Minibinder variants against a DUF4160 domain-containing protein

The target was a DUF4160 domain-containing protein from Bacteroidota.

Target sequence: MPKIFEYLGILIFFYSNEHEPIHVHAKKGEFESRAAFYIANGVISEIKVTEVKGSKPIIGNDLKDFELFLENYADKIVEKWINYFVYHRNVEFEKITKRLK

Starting binder sequence: GLSEKQRKSLMIQIKAAIFKLKKEFPKYFSEKYFNQFQYALSLVKEKDFEKSYSVLKNVVDEMVEKYGKEDKDLKEFLEAFLKKFKSVL

Backbone model:
Amino acid sequence: MPKIFEYLGILIFFYSNEHEPIHVHAKKGEFESRAAFYIANGVISEIKVTEVKGSKPIIGNDLKDFELFLENYADKIVEKWINYFVYHRNVEFEKITKRLK
Amino acid sequence: GLSEKQRKSLMIQIKAAIFKLKKEFPKYFSEKYFNQFQYALSLVKEKDFEKSYSVLKNVVDEMVEKYGKEDKDLKEFLEAFLKKFKSVL
């Protein structure tokens, strides 16, 4: 399960998922959420944040931070997913230390 | 024929290729080539895998011939895509 990003203490990583929709998991402490990325016509058409069964979802300010991260890094997340799952390449971990807007 | 898992793999490979070409190689990825990749995707959905490969091979060969010397990263990507796609068939 490769870590791909960290933002404001939220760890973003791939789980064992090689099928559509493209997913990432996000963890902060005991809280965990999932984001699904839907691609149509060569672009990301939708991002859905959903709960992980058996885990407490990321909420409040952490959810706002996570959603802002997703908005800013959606293309890079999809690029890392393709490299990892389609082409079996290593993906780099990136820590984002600057607060996004 | 191919399994549902294999069909879905071919679909994501084409969708991923369209995404990468638009993002990284927009200069070379004209509407004509975009439409041919979309057509190939529709053929996978209809389980016409041989025709999908034929369409993709033709468009990849044309792009490599026209632009492959100018942009070796494009050539490398297109050849890797086609090889990966064929490996499922």

All structures and changes in binding described here were predicted, and none was measured.

The first mutant of the binder was Phe19Leu+Lys23Glu+Phe81Lys. Phe19 had rested on the target's Gly42, Ile44, Asp75, Val78 and Ile82, Lys23 had formed a salt bridge with target Asp75, and Phe81 had grazed target Tyr87. Computed binding fell far below that of the starting design, and no reliable bound structure emerged. Placing a glutamate opposite Asp75 plausibly turned attraction into repulsion, though any of the mutations could have contributed.

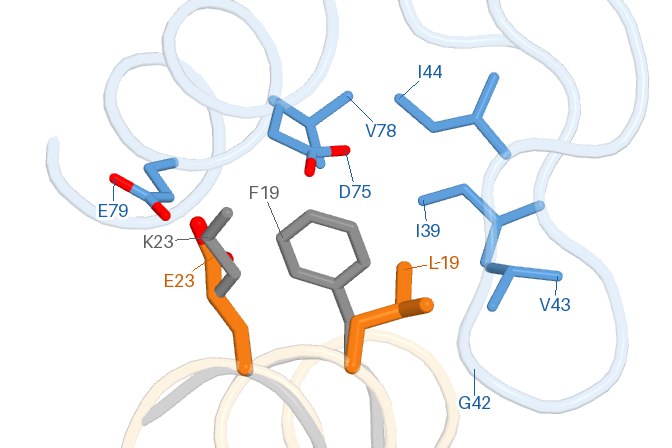
Phe19Leu and Lys23Glu are overlaid on the earlier pose, with old side chains gray, new ones orange and target residues, including Asp75 and Val78, blue. These views use one predicted model apiece and draw its polar contacts as dashes; only those that persist from model to model count as bonds in the text.

Gln13Ile+Phe19Val changed the same phenylalanine and a glutamine that had lightly touched target Val86. The pair was predicted to be harmless but no improvement, so it was not kept. Ile13 brushed target Trp81, and Val19 sat against target Ile39, Gly42 and Val78. The binder shifted, its Lys5 and Lys8 engaging the target loop at His19 and Glu20, which may have offset the loss of the ring.

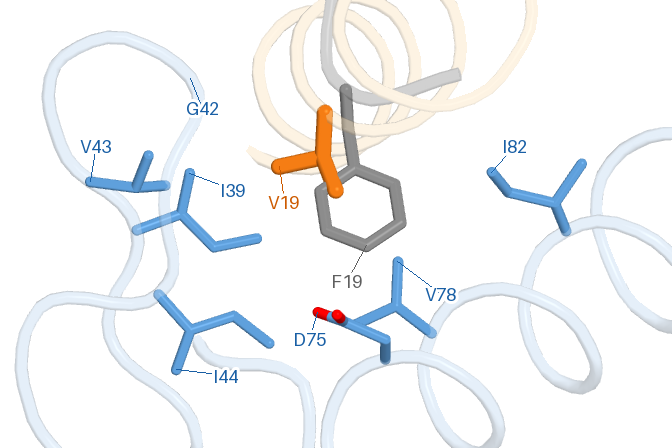
Phe19Val is shown with target Ile39, Gly42, Val78 and Ile82.

In Ala16Trp+Phe77Leu+Lys84Leu, the old alanine had contacted target Ile82, the phenylalanine had leaned on target Tyr87, and the lysine had hydrogen-bonded to target His88. The combination was predicted to be very harmful, and the binder could not be placed with confidence. Tryptophan may have been too large for the alanine's space, and leucine could not supply the lysine's hydrogen bond.

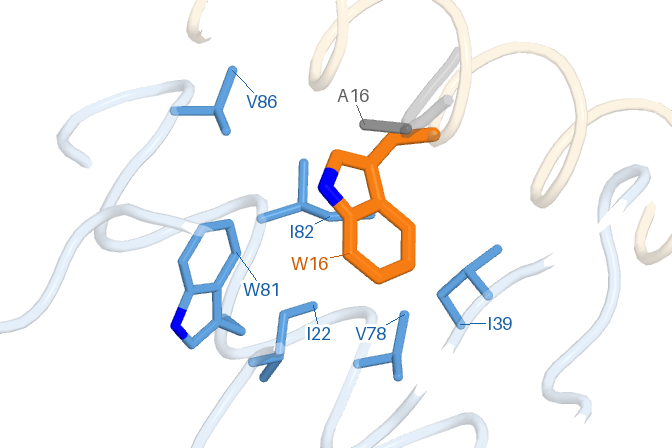
Ala16Trp appears among target Val78, Trp81, Ile82 and Val86.

Phe19Leu+Lys20Leu replaced the ring lying between target Gly42 and Ile82, along with a lysine near the like-charged target Arg89. Computed binding went down sharply, leaving no dependable pose. Any relief of charge repulsion was apparently outweighed, but the cost could not be assigned to either leucine alone.

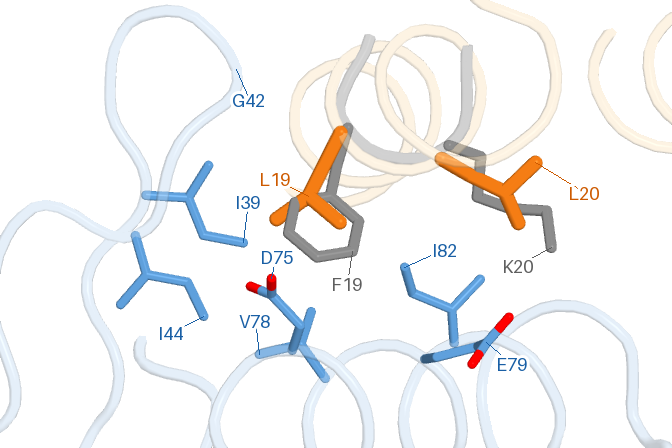
Phe19Leu and Lys20Leu are drawn with target Gly42, Val78, Glu79 and Ile82.

On the binder's fourth helix, Ala80Ile+Lys84Tyr altered a marginal contact with target Tyr87 and the hydrogen bond to target His88. The result was a large drop in predicted binding. The modelled complex was too uncertain to read, although the bulkier side chains might have crowded this edge of the site.

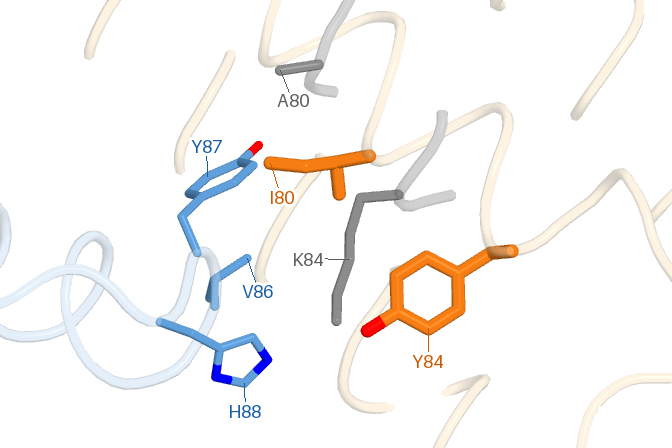
Ala80Ile and Lys84Tyr are laid onto the earlier pose beside target Val86, Tyr87 and His88.

Lys5Gln+Ala16Lys involved a lysine that had skimmed target Glu18 and His19, and the alanine against target Ile82. This mutant was predicted to bind far less well, with no trustworthy placement on the target. A long, charged side chain at position 16 was probably a poor match for the hydrophobic surface opposite.

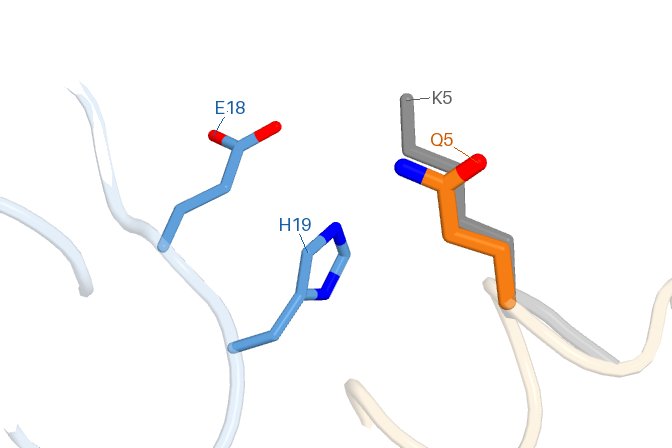
Lys5Gln is superimposed on the earlier pose near target Glu18 and His19.

Lys5His+Phe19Ile+Lys22Arg changed that same peripheral lysine, the ring on target Val78, and Lys22, which had hydrogen-bonded to the backbone of target Asn41 and lain against Gly42. Computed binding went down steeply, and the new contacts could not be established. Since valine had been tolerated at position 19 in another combination, loss of the ring was not a sufficient explanation.

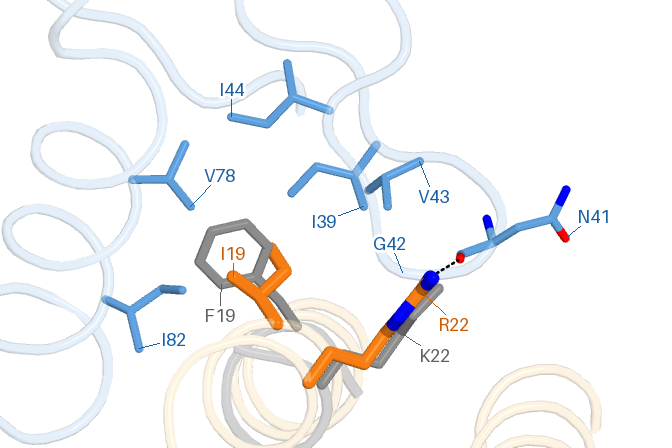
Phe19Ile and Lys22Arg are shown with target Asn41, Gly42, Ile44 and Val78.

Next came Lys5Arg+Phe34Trp+Gln38Met. Lys5 had been just within reach of target Glu18 and His19, while on the second helix Phe34 had touched target Asn41 and Gln38 had hydrogen-bonded to it. The mutations were predicted to be very harmful together. Trp34 and Met38 both still met Asn41, but the hydrogen bond was gone and Arg5 found no steady partner. This suggested that the asparagine's amide favored a polar neighbor.

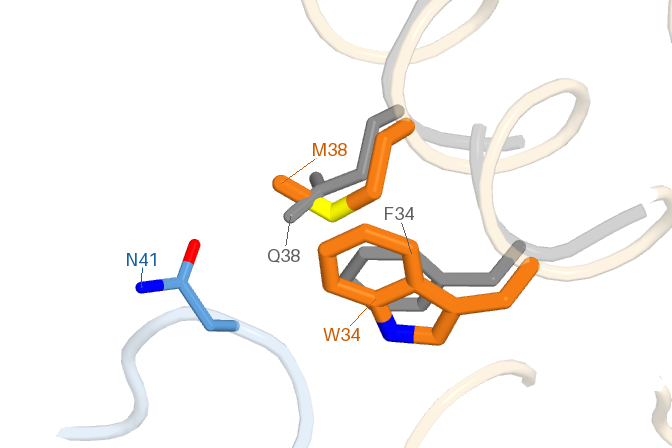
Phe34Trp and Gln38Met are seen beside target Asn41.

Before Ile18Asn+Phe81Ile, the isoleucine had covered target Gly42 and the phenylalanine had only brushed target Tyr87. Predicted binding dropped a long way. Asn18 scarcely reached Gly42, although the binder's Ile81, Ile12, Lys15 and Lys20 gained contacts with target Val86, Ile22, Ile39 and Tyr87, respectively. Glycine leaves the backbone accessible to a nonpolar side chain, and losing that cover may have cost more than the additions returned.

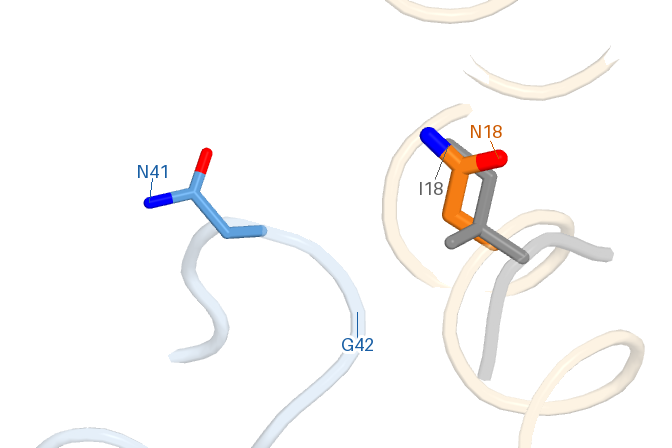
Ile18Asn is drawn next to target Asn41 and Gly42.

Ile18Arg+Phe34Leu+Phe77Met replaced residues that had rested on target Gly42, Asn41 and Tyr87, respectively. Computed binding went far down, and no convincing complex was obtained. Adding a charge at a nonpolar contact while removing aromatic rings may have weakened both sides of the interface.

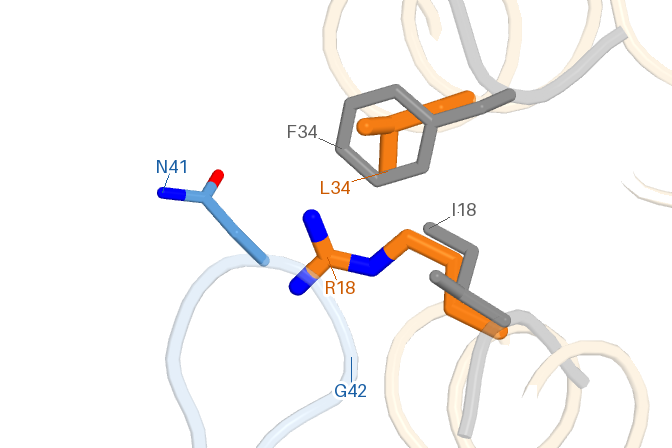
Ile18Arg and Phe34Leu appear with target Asn41 and Gly42.

Gln38Thr+Lys84Tyr exchanged the hydrogen-bond partners of target Asn41 and His88. The pair was predicted to be strongly harmful, and the binder's position became uncertain. Threonine and tyrosine can both form hydrogen bonds, so the difficulty perhaps lay in reach and shape, one being short and the other bulky and rigid.

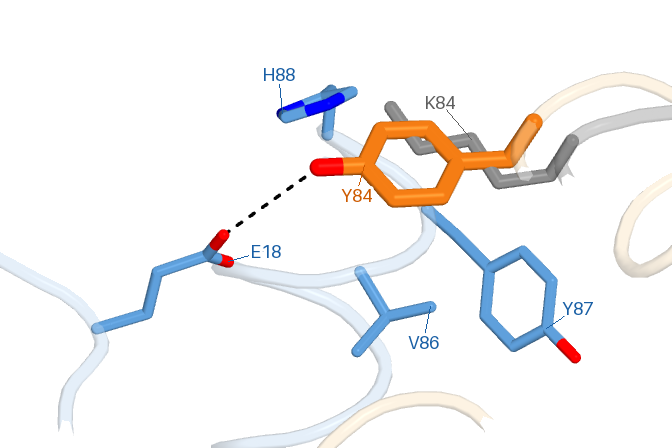
Lys84Tyr is shown with target Glu18, Val86, Tyr87 and His88.

With Ala16Ser+Lys84Val, the residues concerned had faced target Ile82 and bonded to target His88. There was a large loss of computed binding and no reliable pose. Serine is small, so crowding at position 16 seemed an unlikely cause; its polarity, or valine's lack of a hydrogen-bonding side chain, was more plausible.

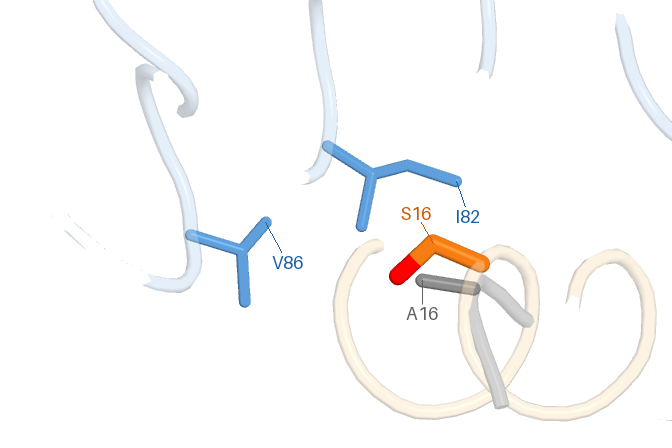
Ala16Ser is seen beside target Ile82 and Val86.

Ala16Arg+Lys20Glu changed the alanine on target Ile82 and reversed the charge near target Arg89. The predicted effect was very harmful, with the bound arrangement left unresolved. Glutamate could in principle have attracted Arg89, but target Glu79 was also nearby, and arginine probably fitted the alanine's hydrophobic surroundings badly.

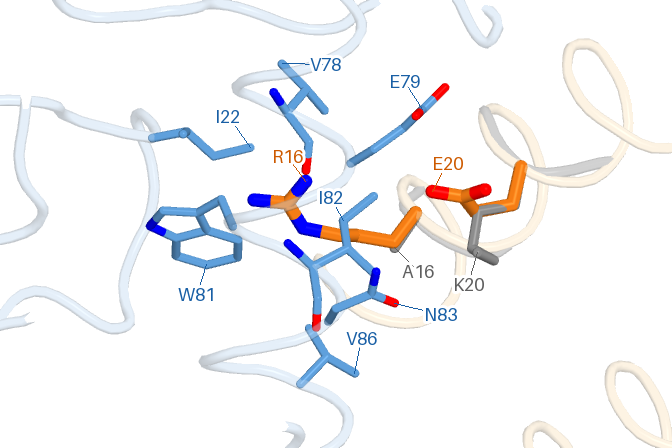
Ala16Arg and Lys20Glu are overlaid on the earlier pose with target Glu79, Trp81, Ile82 and Val86.

In Lys15His+Phe77Val, the lysine had formed a salt bridge with target Glu20 and the phenylalanine had lain on target Tyr87. Computed binding went down greatly. His15 contacted target Ile39 instead, and Val77 still reached Tyr87. The binder's Lys20 picked up target Asn83 and Tyr87, while its Lys23 moved its packing from target Asp75 to Glu79. Histidine is mostly uncharged, so the missing salt bridge was a likely contributor.

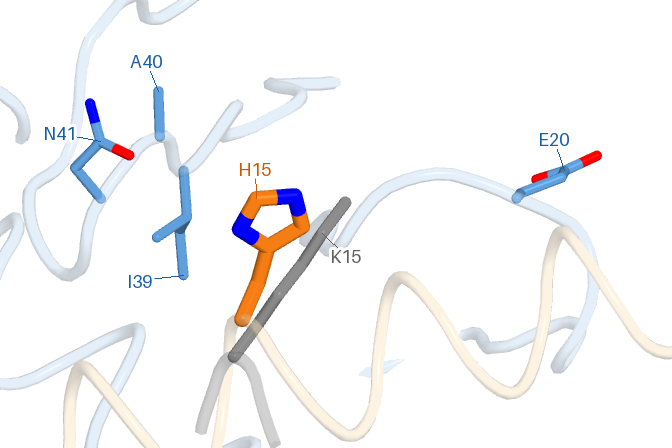
Lys15His is drawn with target Glu20, Ile39, Ala40 and Asn41.

Phe81Gly+Lys84Gln, also made from the starting design, changed the ring that grazed target Tyr87 and the lysine bonded to target His88. The pair was predicted to be helpful and was carried forward as the best design so far. Gln84 hydrogen-bonded to the backbone of target Val86, and Gly81 made no consistent contact. The binder's Ala16 gained target Val86, while its Phe19 lost target Ile44. Unlike leucine, valine or tyrosine, glutamine kept position 84 both flexible and polar, which may have suited this edge, though its effect was not isolated.

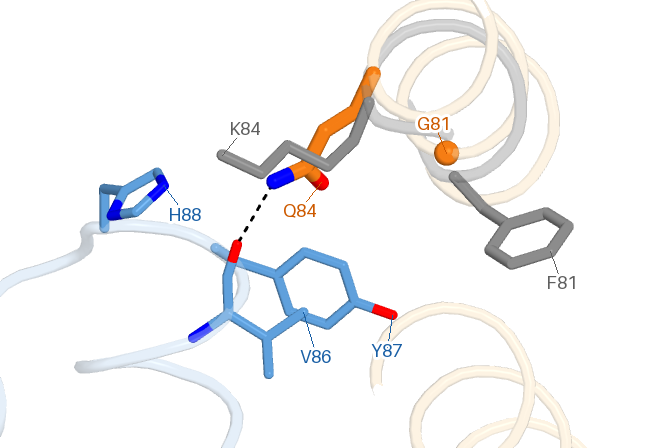
Phe81Gly and Lys84Gln appear beside target Val86, Tyr87 and His88.

Lys8Gly+Ile12Asn+Gly81Phe was built on that design, in which Ile12 had sat against target Glu20, Trp81 and Val86, and neither Lys8 nor Gly81 had made steady contact. Computed binding went up by a large margin, making this the best design so far and the parent of what followed. Asn12 hydrogen-bonded to target Asn17 and the backbone of His19 and Ile22, nestling against the target's Glu20, Pro21, Ile22 and Trp81. Gly8 lightly touched the same loop, and Phe81 brushed target Val86.

The binder also shifted, its Lys5 and Arg7 forming salt bridges with target Glu18 and Glu20, while its Lys15, Ala16 and Phe19 gave up packing against target Glu20, Val86 and Ile82, respectively. The asparagine probably satisfied loop backbone groups that isoleucine could not, and glycine may have let the helix approach, but the mutations were not tested separately.

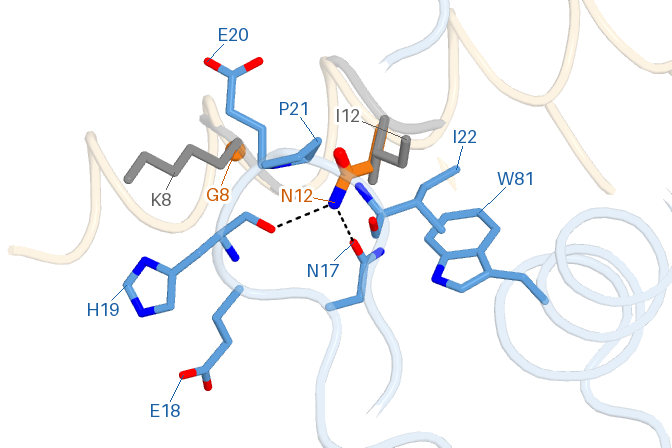
Ile12Asn and Lys8Gly are shown with target Asn17 through Ile22 and Trp81, the old binder laid onto the new pose.

Asn12Tyr+Glu24Lys+Phe77Asn replaced the loop-bonding asparagine, a glutamate near the like-charged target Glu79, and the ring on target Ile82 and Tyr87. Against the best design so far, it was predicted to be very harmful, yielded no dependable structure and was dropped. Tyrosine probably could not reproduce the compact hydrogen bonding of Asn12, and Asn77 offered little hydrophobic surface. Any benefit from the charge reversal was hidden.

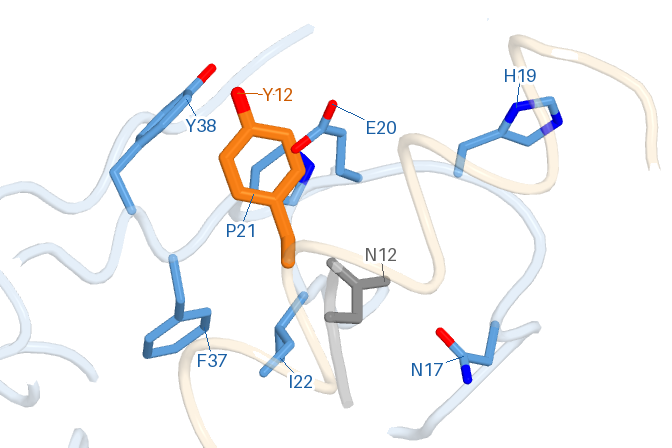
Asn12Tyr is superimposed on the earlier pose among target Asn17, His19, Glu20, Pro21 and Ile22.

In Ser9Lys+Lys22Gly+Phe77Tyr, the serine had hydrogen-bonded to target Asn17, the lysine had engaged the target's Asn41 backbone and Gly42, and the phenylalanine had met target Ile82 and Tyr87. Computed binding went down heavily, and the mutant was not kept. Its contacts could not be determined, but it may have loosened the hold on both target loops at once.

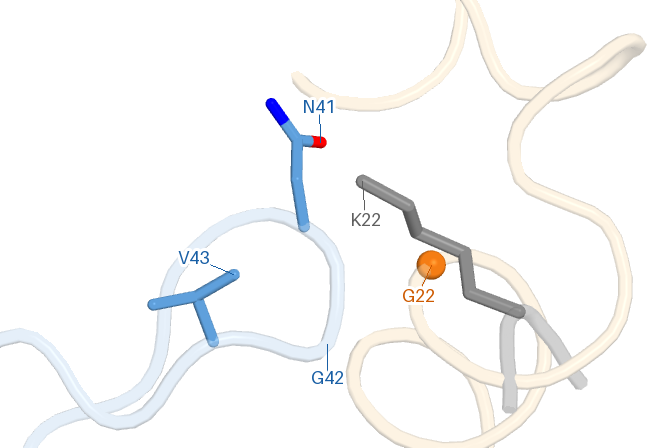
Lys22Gly is drawn with target Asn41, Gly42 and Val43.

The best design overall was the Lys8Gly+Ile12Asn+Gly81Phe mutant, predicted to bind far better than the start and with a confidently modelled interface. Because position 81 had returned to phenylalanine, its net difference from the start was Lys8Gly+Ile12Asn+Lys84Gln.

Final binder sequence: GLSEKQRGSLMNQIKAAIFKLKKEFPKYFSEKYFNQFQYALSLVKEKDFEKSYSVLKNVVDEMVEKYGKEDKDLKEFLEAFLKQFKSVL

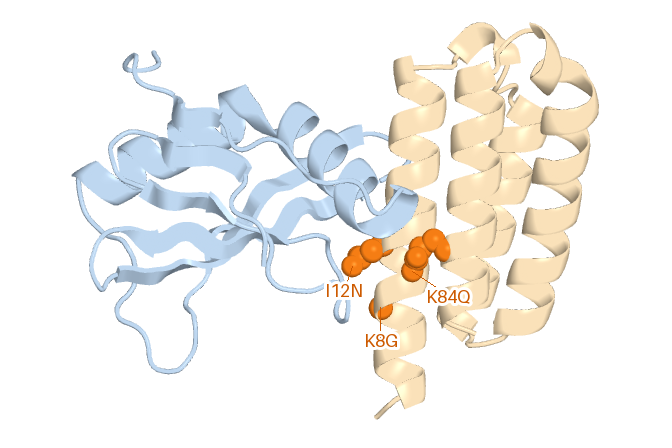
The whole final complex is shown with the target pale blue, the binder pale orange and the side chains that differ from the start as orange spheres.

Taken together, the predictions favored a binder whose first helix carried most of the interface. Against the target loop from Asn17 to Ile22, they preferred compact hydrogen-bonding residues at binder positions 9 and 12, with glycine at 8 and positive charges at 5, 7 and 15 for target Glu18 and Glu20. Further along, the favored helix had a small nonpolar Ala16 against target Trp81 and Ile82, hydrophobic Ile18 and Phe19 over the target's Gly42 and Val78 region, and Lys23 for target Asp75 and Glu79. At the edges, binder Lys22, Phe34 and Gln38 held target Asn41, Phe77 covered target Ile82 and Tyr87, and a flexible, polar Gln84 met target Val86 and His88.

Since every mutant combined several mutations, the warnings about single positions remained inferences. The predictions disfavored combinations with bulky or polar residues at binder position 16, polar ones at 18, an acid at 23, tyrosine at 12, or hydrophobic or aromatic ones at 84, as well as those that replaced Phe77 or gave up the polar contacts of Lys15, Lys22 and Gln38.